User: The target is a cytidine deaminase from Pseudonocardiaceae, possibly just one domain of it.

Target sequence: MEILEKLRSIAVDTARNAYVPYSEFPVGAAAATSTGEIYRGCNIENASFGMTLCAEASLIGSLVSNGGEGIEVISCRTVAGVALAPCGRCRQMIMEIAGPACLVDLGEELVRLDTLLPVAFTGRDMDIETTLKNGKWNPSNGN

Starting nanobody: DVQLQASGGGSVQAGGSLRLSCVASQNIFDFLFMGWYRQVPGSQRERVALILEKYIDIAGSVEGRFTISRDNAKNSIYLQMNNLKPEDSAVYYCRALSDGSYWGQGTQVTVSS

The two are predicted to dock like this:
Amino acid sequence: MEILEKLRSIAVDTARNAYVPYSEFPVGAAAATSTGEIYRGCNIENASFGMTLCAEASLIGSLVSNGGEGIEVISCRTVAGVALAPCGRCRQMIMEIAGPACLVDLGEELVRLDTLLPVAFTGRDMDIETTLKNGKWNPSNGN
Amino acid sequence: DVQLQASGGGSVQAGGSLRLSCVASQNIFDFLFMGWYRQVPGSQRERVALILEKYIDIAGSVEGRFTISRDNAKNSIYLQMNNLKPEDSAVYYCRALSDGSYWGQGTQVTVSS
């Protein structure tokens, strides 16, 4: 099985765990890190809709808290396997951790994150250094 | 254990061409992707090209000048670099990602004006 298809399958499986009593629209995400580890997340709704976490947000929370570094490829899927583009908020959240070269799985194609979120607000705009390293996104210098 | 062997660097005048090669010790279908990165001393490595199944990505700074290709029978990827500019001078690394991130030894590319 190709590793990209494995990533997509993990996203679908993770969507089944979503907490979505209000929308009934479960979404799962899976991502491969810069070291080849796989992290996953699903949407977690809240009665206060502004508190809802998208699948990508919960994935990032798990990745960072477990010491993962960067995201090379991310895929978001419904339980039916339909590819989803991240919403604008999630594009910004992915950009912070993964940088502009992160590949986003749109199903029929992979697209760079900076195509989906051009001229993004980053740590470079705040003159902040990051601990991210070689081959990985560094918000302070735009790479 | 994955081993990547990069070669093909050298010195060339601006406007010239070079072709880099990277040979993997295992079947390259086993990788999520392979790619080429470059690094100038004091800077972070930047991705210049990537190949993932049918998908190819080329960095905007080298778009139209660099192309990446794959030869599955030789477990190799290549970077064709045309119309080289002094700002392309760097150490170039090939990379493969799977259950780990594997890097080849760097190969120096020097472009004189």

Where does the nanobody sit?

Advisor: It covers the target's N-terminal helix at I3 and L4, a loop at S34 and T35, and strands where hydrophobic L103 and L110 lie near charged E72 and R112. Numbering is sequential along each chain, with no antibody scheme. All structures and binding outcomes here are computed, with no measurements behind them.

User: Call the best design so far the reference, and make each step's substitutions on it. What do S98→G and S101→V in CDR3 do?

Advisor: Predicted affinity falls sharply. S98 grazes the target's I3 and G36, and S101 its S34 and T35, but the variant has no reliable pose. Both hydroxyls go at once, so neither substitution can be blamed alone.

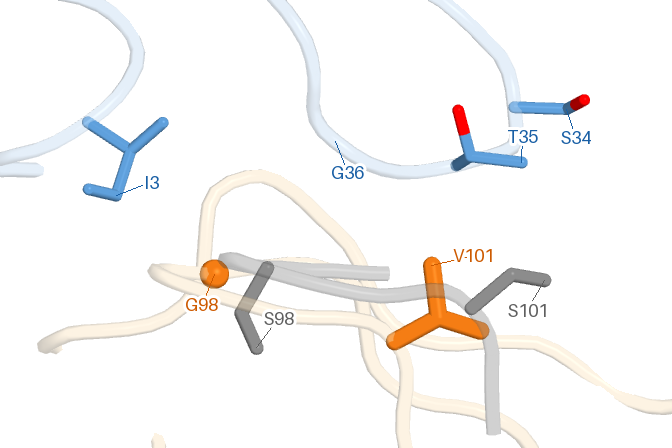
S98→G and S101→V near target I3, S34, T35 and G36, with old side chains gray, new ones orange and target residues blue. Only one of the repeated predictions is pictured each time, with dashes for its possible hydrogen bonds; only those that persist from model to model count as bonds in the text.

User: What about L32→M in CDR1, with L50→Q and Y55→I in CDR2?

Advisor: This scores far below the reference. L32 rests on target I3 and L4, L50 brushes target L103, and Y55 covers target L103 and L110. Reshaping these hydrophobic contacts together may spoil the fit, and the model cannot place the variant confidently.

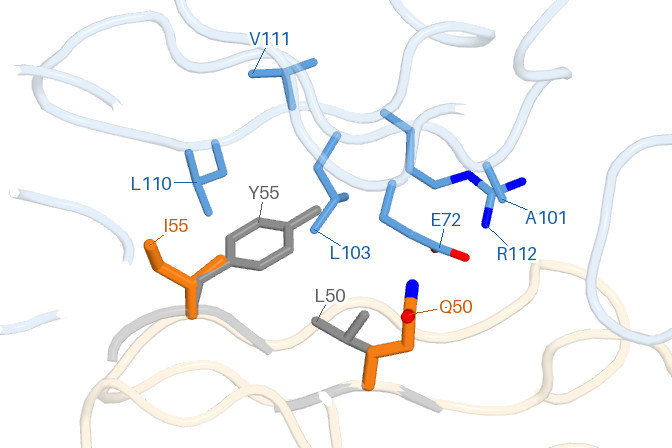
L50→Q and Y55→I overlaid on the reference pose, near target L103 and L110.

User: And G100→K alone, in CDR3?

Advisor: It is much less likely to bind, by the model. G100 lies lightly against target T35 and G36, and no convincing pose emerges with lysine. The loop may need glycine's flexibility, or lack room for a long, charged side chain.

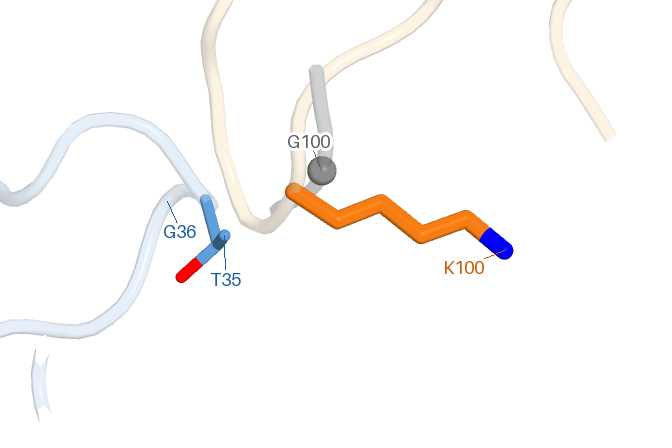
G100→K beside target T35 and G36.

User: Suppose G100→K comes with F29→N in CDR1 and L52→I in CDR2.

Advisor: A much weaker binder is expected, again without a dependable pose. In the reference, F29 has no lasting contact and L52 leans on target L110. Since G100→K is so costly alone, this says little about the other two.

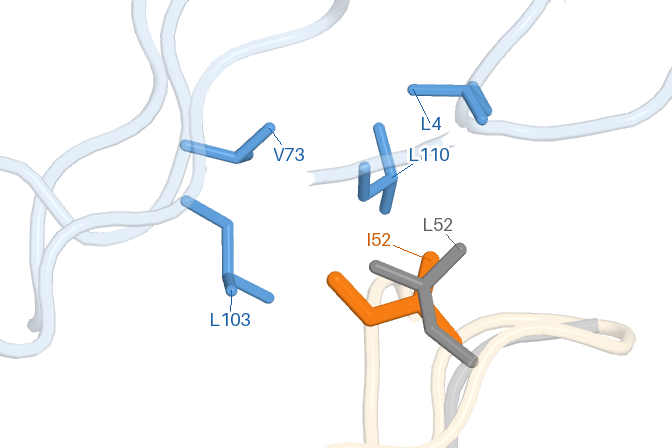
L52→I among target L4, V73, L103 and L110.

User: How does Y55→F fare?

Advisor: Predicted affinity rises, and this becomes the reference. Either ring lies against target L103 and L110. Only the hydroxyl is removed, which plausibly suits a leucine surface that offers it no hydrogen-bond partner.

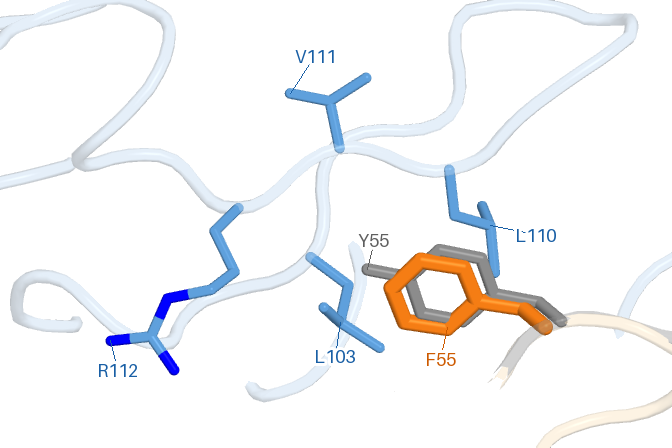
Y55→F against target L103 and L110.

User: Next are L32→K and F33→R in CDR1.

Advisor: The pair scores far below the reference, with no trustworthy pose. L32 had covered target I3 and L4, and F33 had rested against target E72. Arginine might seem a match for that glutamate, but two positive charges probably replace the hydrophobic packing poorly.

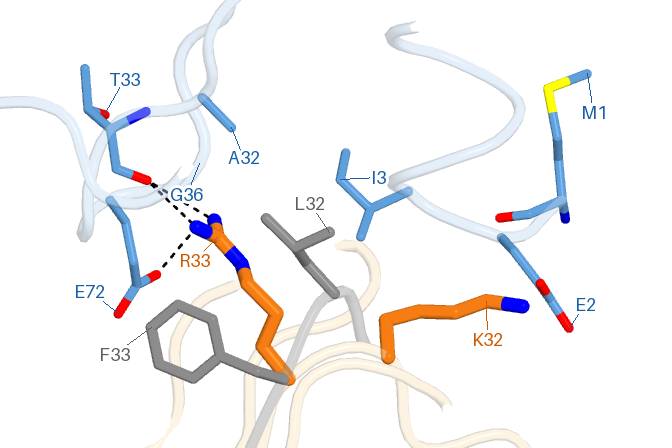
L32→K and F33→R near target I3 and E72.

User: What happens with K54→D and F55→Y in CDR2?

Advisor: Predicted affinity is essentially unchanged, so the reference stays. Position 54 makes no stable contact either way, and the ring at 55 still meets target L103 and L110. Aspartate might offset the returning hydroxyl, but the contacts do not show how.

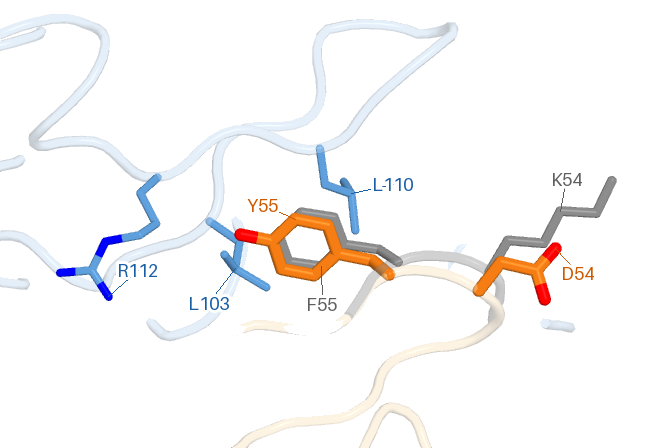
K54→D and F55→Y, with target L103, L110 and R112.

User: Take L32→D, I58→Y in CDR2, and S98→G.

Advisor: By the model, binding becomes far less likely. The substitutions remove the leucine on target I3 and L4 and the serine skimming target I3 and G36, while I58 has no regular contact to lose. With no settled pose, the cause stays open.

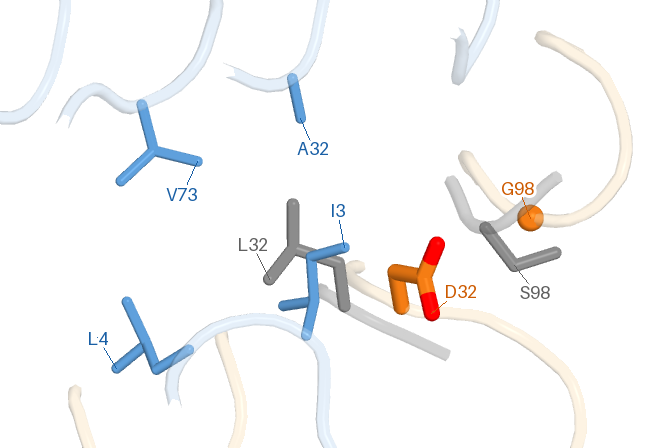
L32→D and S98→G near target I3, L4 and V73.

User: And K54→D together with S98→G?

Advisor: This is expected to be a stronger binder, and both substitutions carry forward. D54 stays out of steady contact, and G98 grazes target I3 and G36 as serine did. The nanobody even loses R47's salt bridge to target E72 and E53's packing on target L4, so the contacts do not explain the gain.

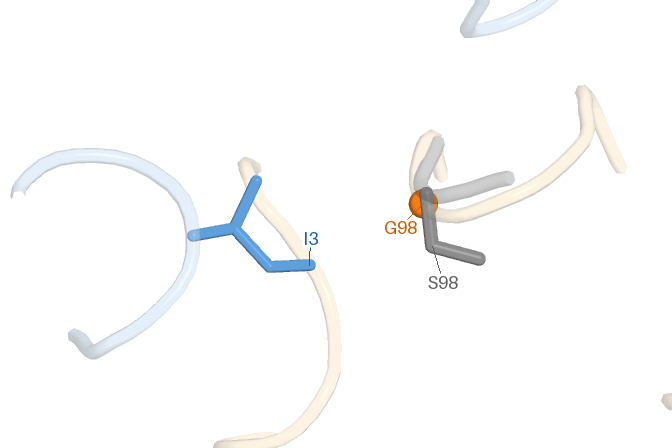
S98→G beside target I3.

User: What of I28→S in CDR1, with L32→D and I58→Y?

Advisor: It scores above the reference and replaces it, keeping all three. L32 had packed on target I3, L4 and V73. D32 instead sits against target E2 and I3, hydrogen-bonds to the backbone of I3 and L4, and pairs backbone to backbone with M1. Aspartate suits the start of a helix, where backbone NH groups lack partners, so it probably acts as a cap.

The nanobody's D30 and F31 also engage target M1, and R47 regains its salt bridge to target E72. Positions 28 and 58 make no steady contact. Yet L32→D and I58→Y fared badly earlier, without S28 and D54, so context seems to matter.

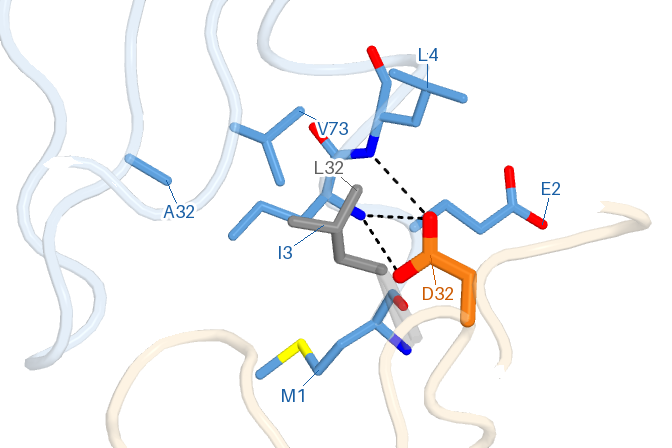
L32→D at target M1, E2, I3 and L4.

User: How about L50→K, E53→Q and D57→E, all in CDR2?

Advisor: Predicted affinity falls. Q53 still touches target L4 and removes a like-charge pairing with target E5, while E57 preserves the salt bridge to target R112. K50 stays on target L103 and hydrogen-bonds to the backbone of target A101, but framework R47 loses both its own bond to that backbone and its bridge to target E72. The lysine may displace R47, though it is not tested alone.

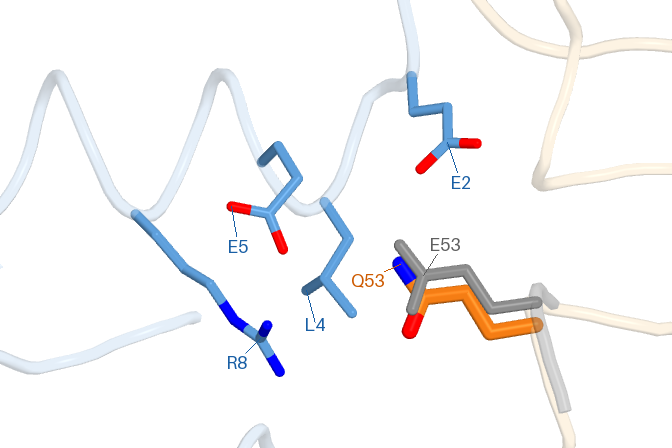
E53→Q near target E2, L4, E5 and R8.

User: Consider F33→M, L50→I and G100→N.

Advisor: The variant is expected to be a far weaker binder, and its placement is uncertain. F33 had packed against target E72 and V73, and L50 against target L103, so shape may matter as well as hydrophobicity. Losing the glycine beside target T35 could also be responsible.

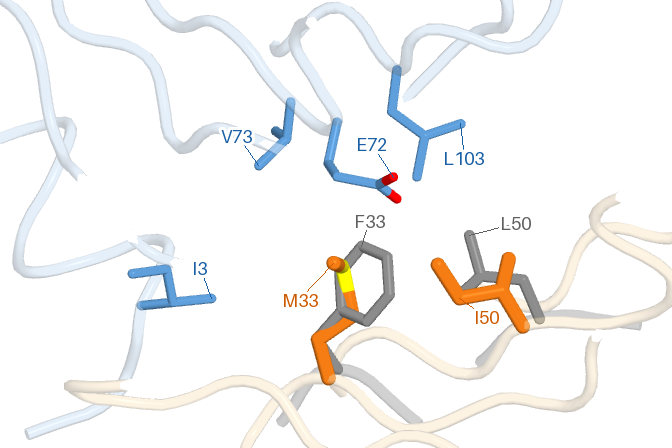
F33→M and L50→I near target E72, V73 and L103.

User: What do D32→Y and F33→E give?

Advisor: They score far below the reference, leaving no credible pose. Tyrosine is unlikely to reproduce aspartate's bonds to the backbone of target I3 and L4. Glutamate would swap the ring on target E72 and V73 for a charge that E72 should repel.

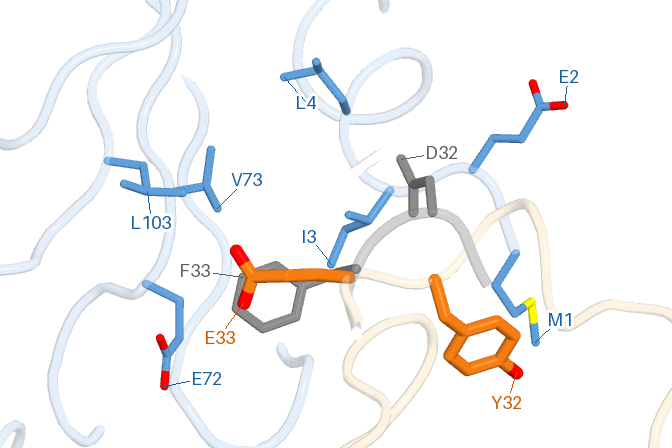
D32→Y and F33→E overlaid on the reference pose, near target I3, L4, E72 and V73.

User: And D32→E and L50→D, with R95→L in CDR3?

Advisor: Predicted affinity drops steeply, and the model finds no firm pose. Leucine cannot make R95's salt bridge to target E72 or its hydrogen bond to the backbone of target S34. D50 would put charge against target L103, and E32 may be too long to cap the helix. Any of these could contribute.

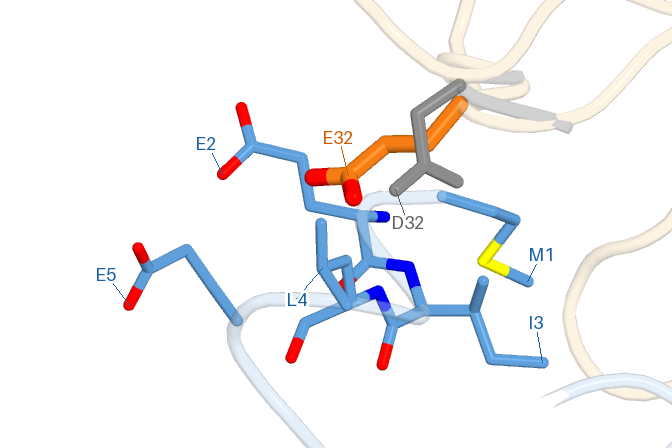
D32→E overlaid on the reference pose, beside target M1 through E5.

User: Now D32→L with F55→Y?

Advisor: This is far less likely to bind, by the model. L32 packs on target I3 and L4 without aspartate's hydrogen bonds. D30 and F31 let go of target M1, and F33 leaves target V73, though L97 picks up target T35. Y55 keeps the ring's contacts, so the lost cap is the likelier cause.

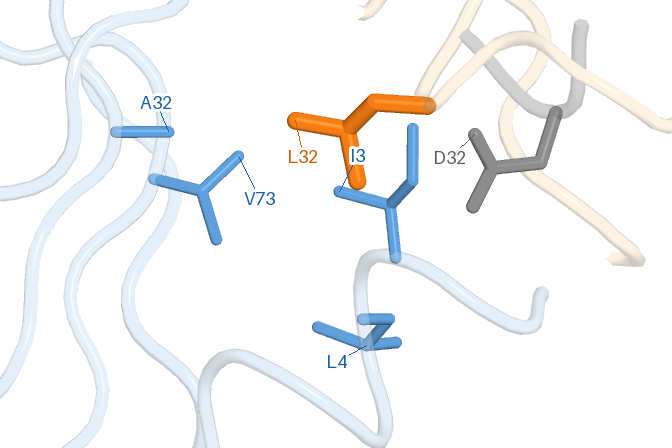
D32→L near target I3, L4 and V73, with the reference overlaid on the variant's pose.

User: What if D32→L is paired with D99→E in CDR3?

Advisor: Again, a much weaker binder is expected. L32 packs on target I3, L4 and V73, but the same CDR1 contacts disappear, and D30 ends up near the like charge of target E2. D99 had rested on target M1, whereas E99 only skims target I3, K6, T35 and G36. E53 reaches target M1, apparently without compensating.

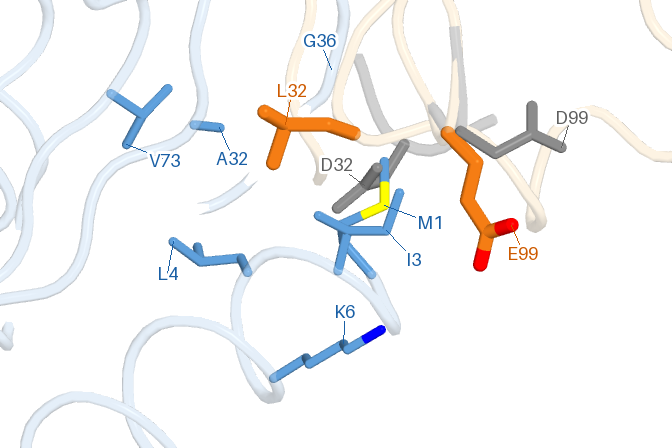
D32→L and D99→E near target M1, I3, L4 and K6, with the reference overlaid on the variant's pose.

User: And D32→V by itself?

Advisor: Predicted affinity falls sharply, with no reliable pose. Valine's side chain cannot accept hydrogen bonds from the backbone of target I3 and L4. As a lone substitution, it is the clearest sign that this reference depends on D32.

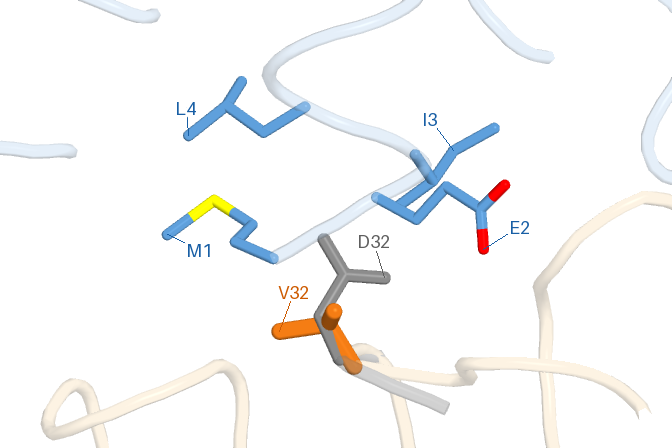
D32→V beside target M1, E2, I3 and L4.

User: That is the last step. Which design comes out best?

Advisor: The one carrying I28→S, L32→D, K54→D, Y55→F, I58→Y and S98→G. Its predicted affinity is far above the starting design's, though the modelled interface is only moderately confident.

Final sequence: DVQLQASGGGSVQAGGSLRLSCVASQNSFDFDFMGWYRQVPGSQRERVALILEDFIDYAGSVEGRFTISRDNAKNSIYLQMNNLKPEDSAVYYCRALGDGSYWGQGTQVTVSS

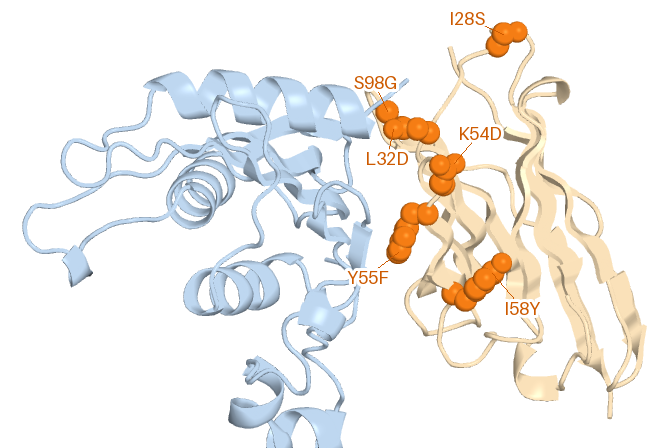
The whole final complex, with the target pale blue, the nanobody pale orange and the substituted side chains as orange spheres.

User: So what does this target want from a binder?

Advisor: In this design's context, the predictions favor aspartate at binder position 32 to meet the start of the target's helix, with D30 and F31 holding target M1. They favor hydrophobic packing from F33, L50, L52 and F55 across target V73, L103 and L110, with phenylalanine preferred to tyrosine at 55. Around that patch, arginines at 47 and 95 pair with target E72, and an acid at 57 pairs with target R112.

They disfavor a hydrophobic replacement for D32 and lysine in place of G100. Charges at 33 or 50 and the loss of R95 also look unfavorable, though those appear only alongside other substitutions.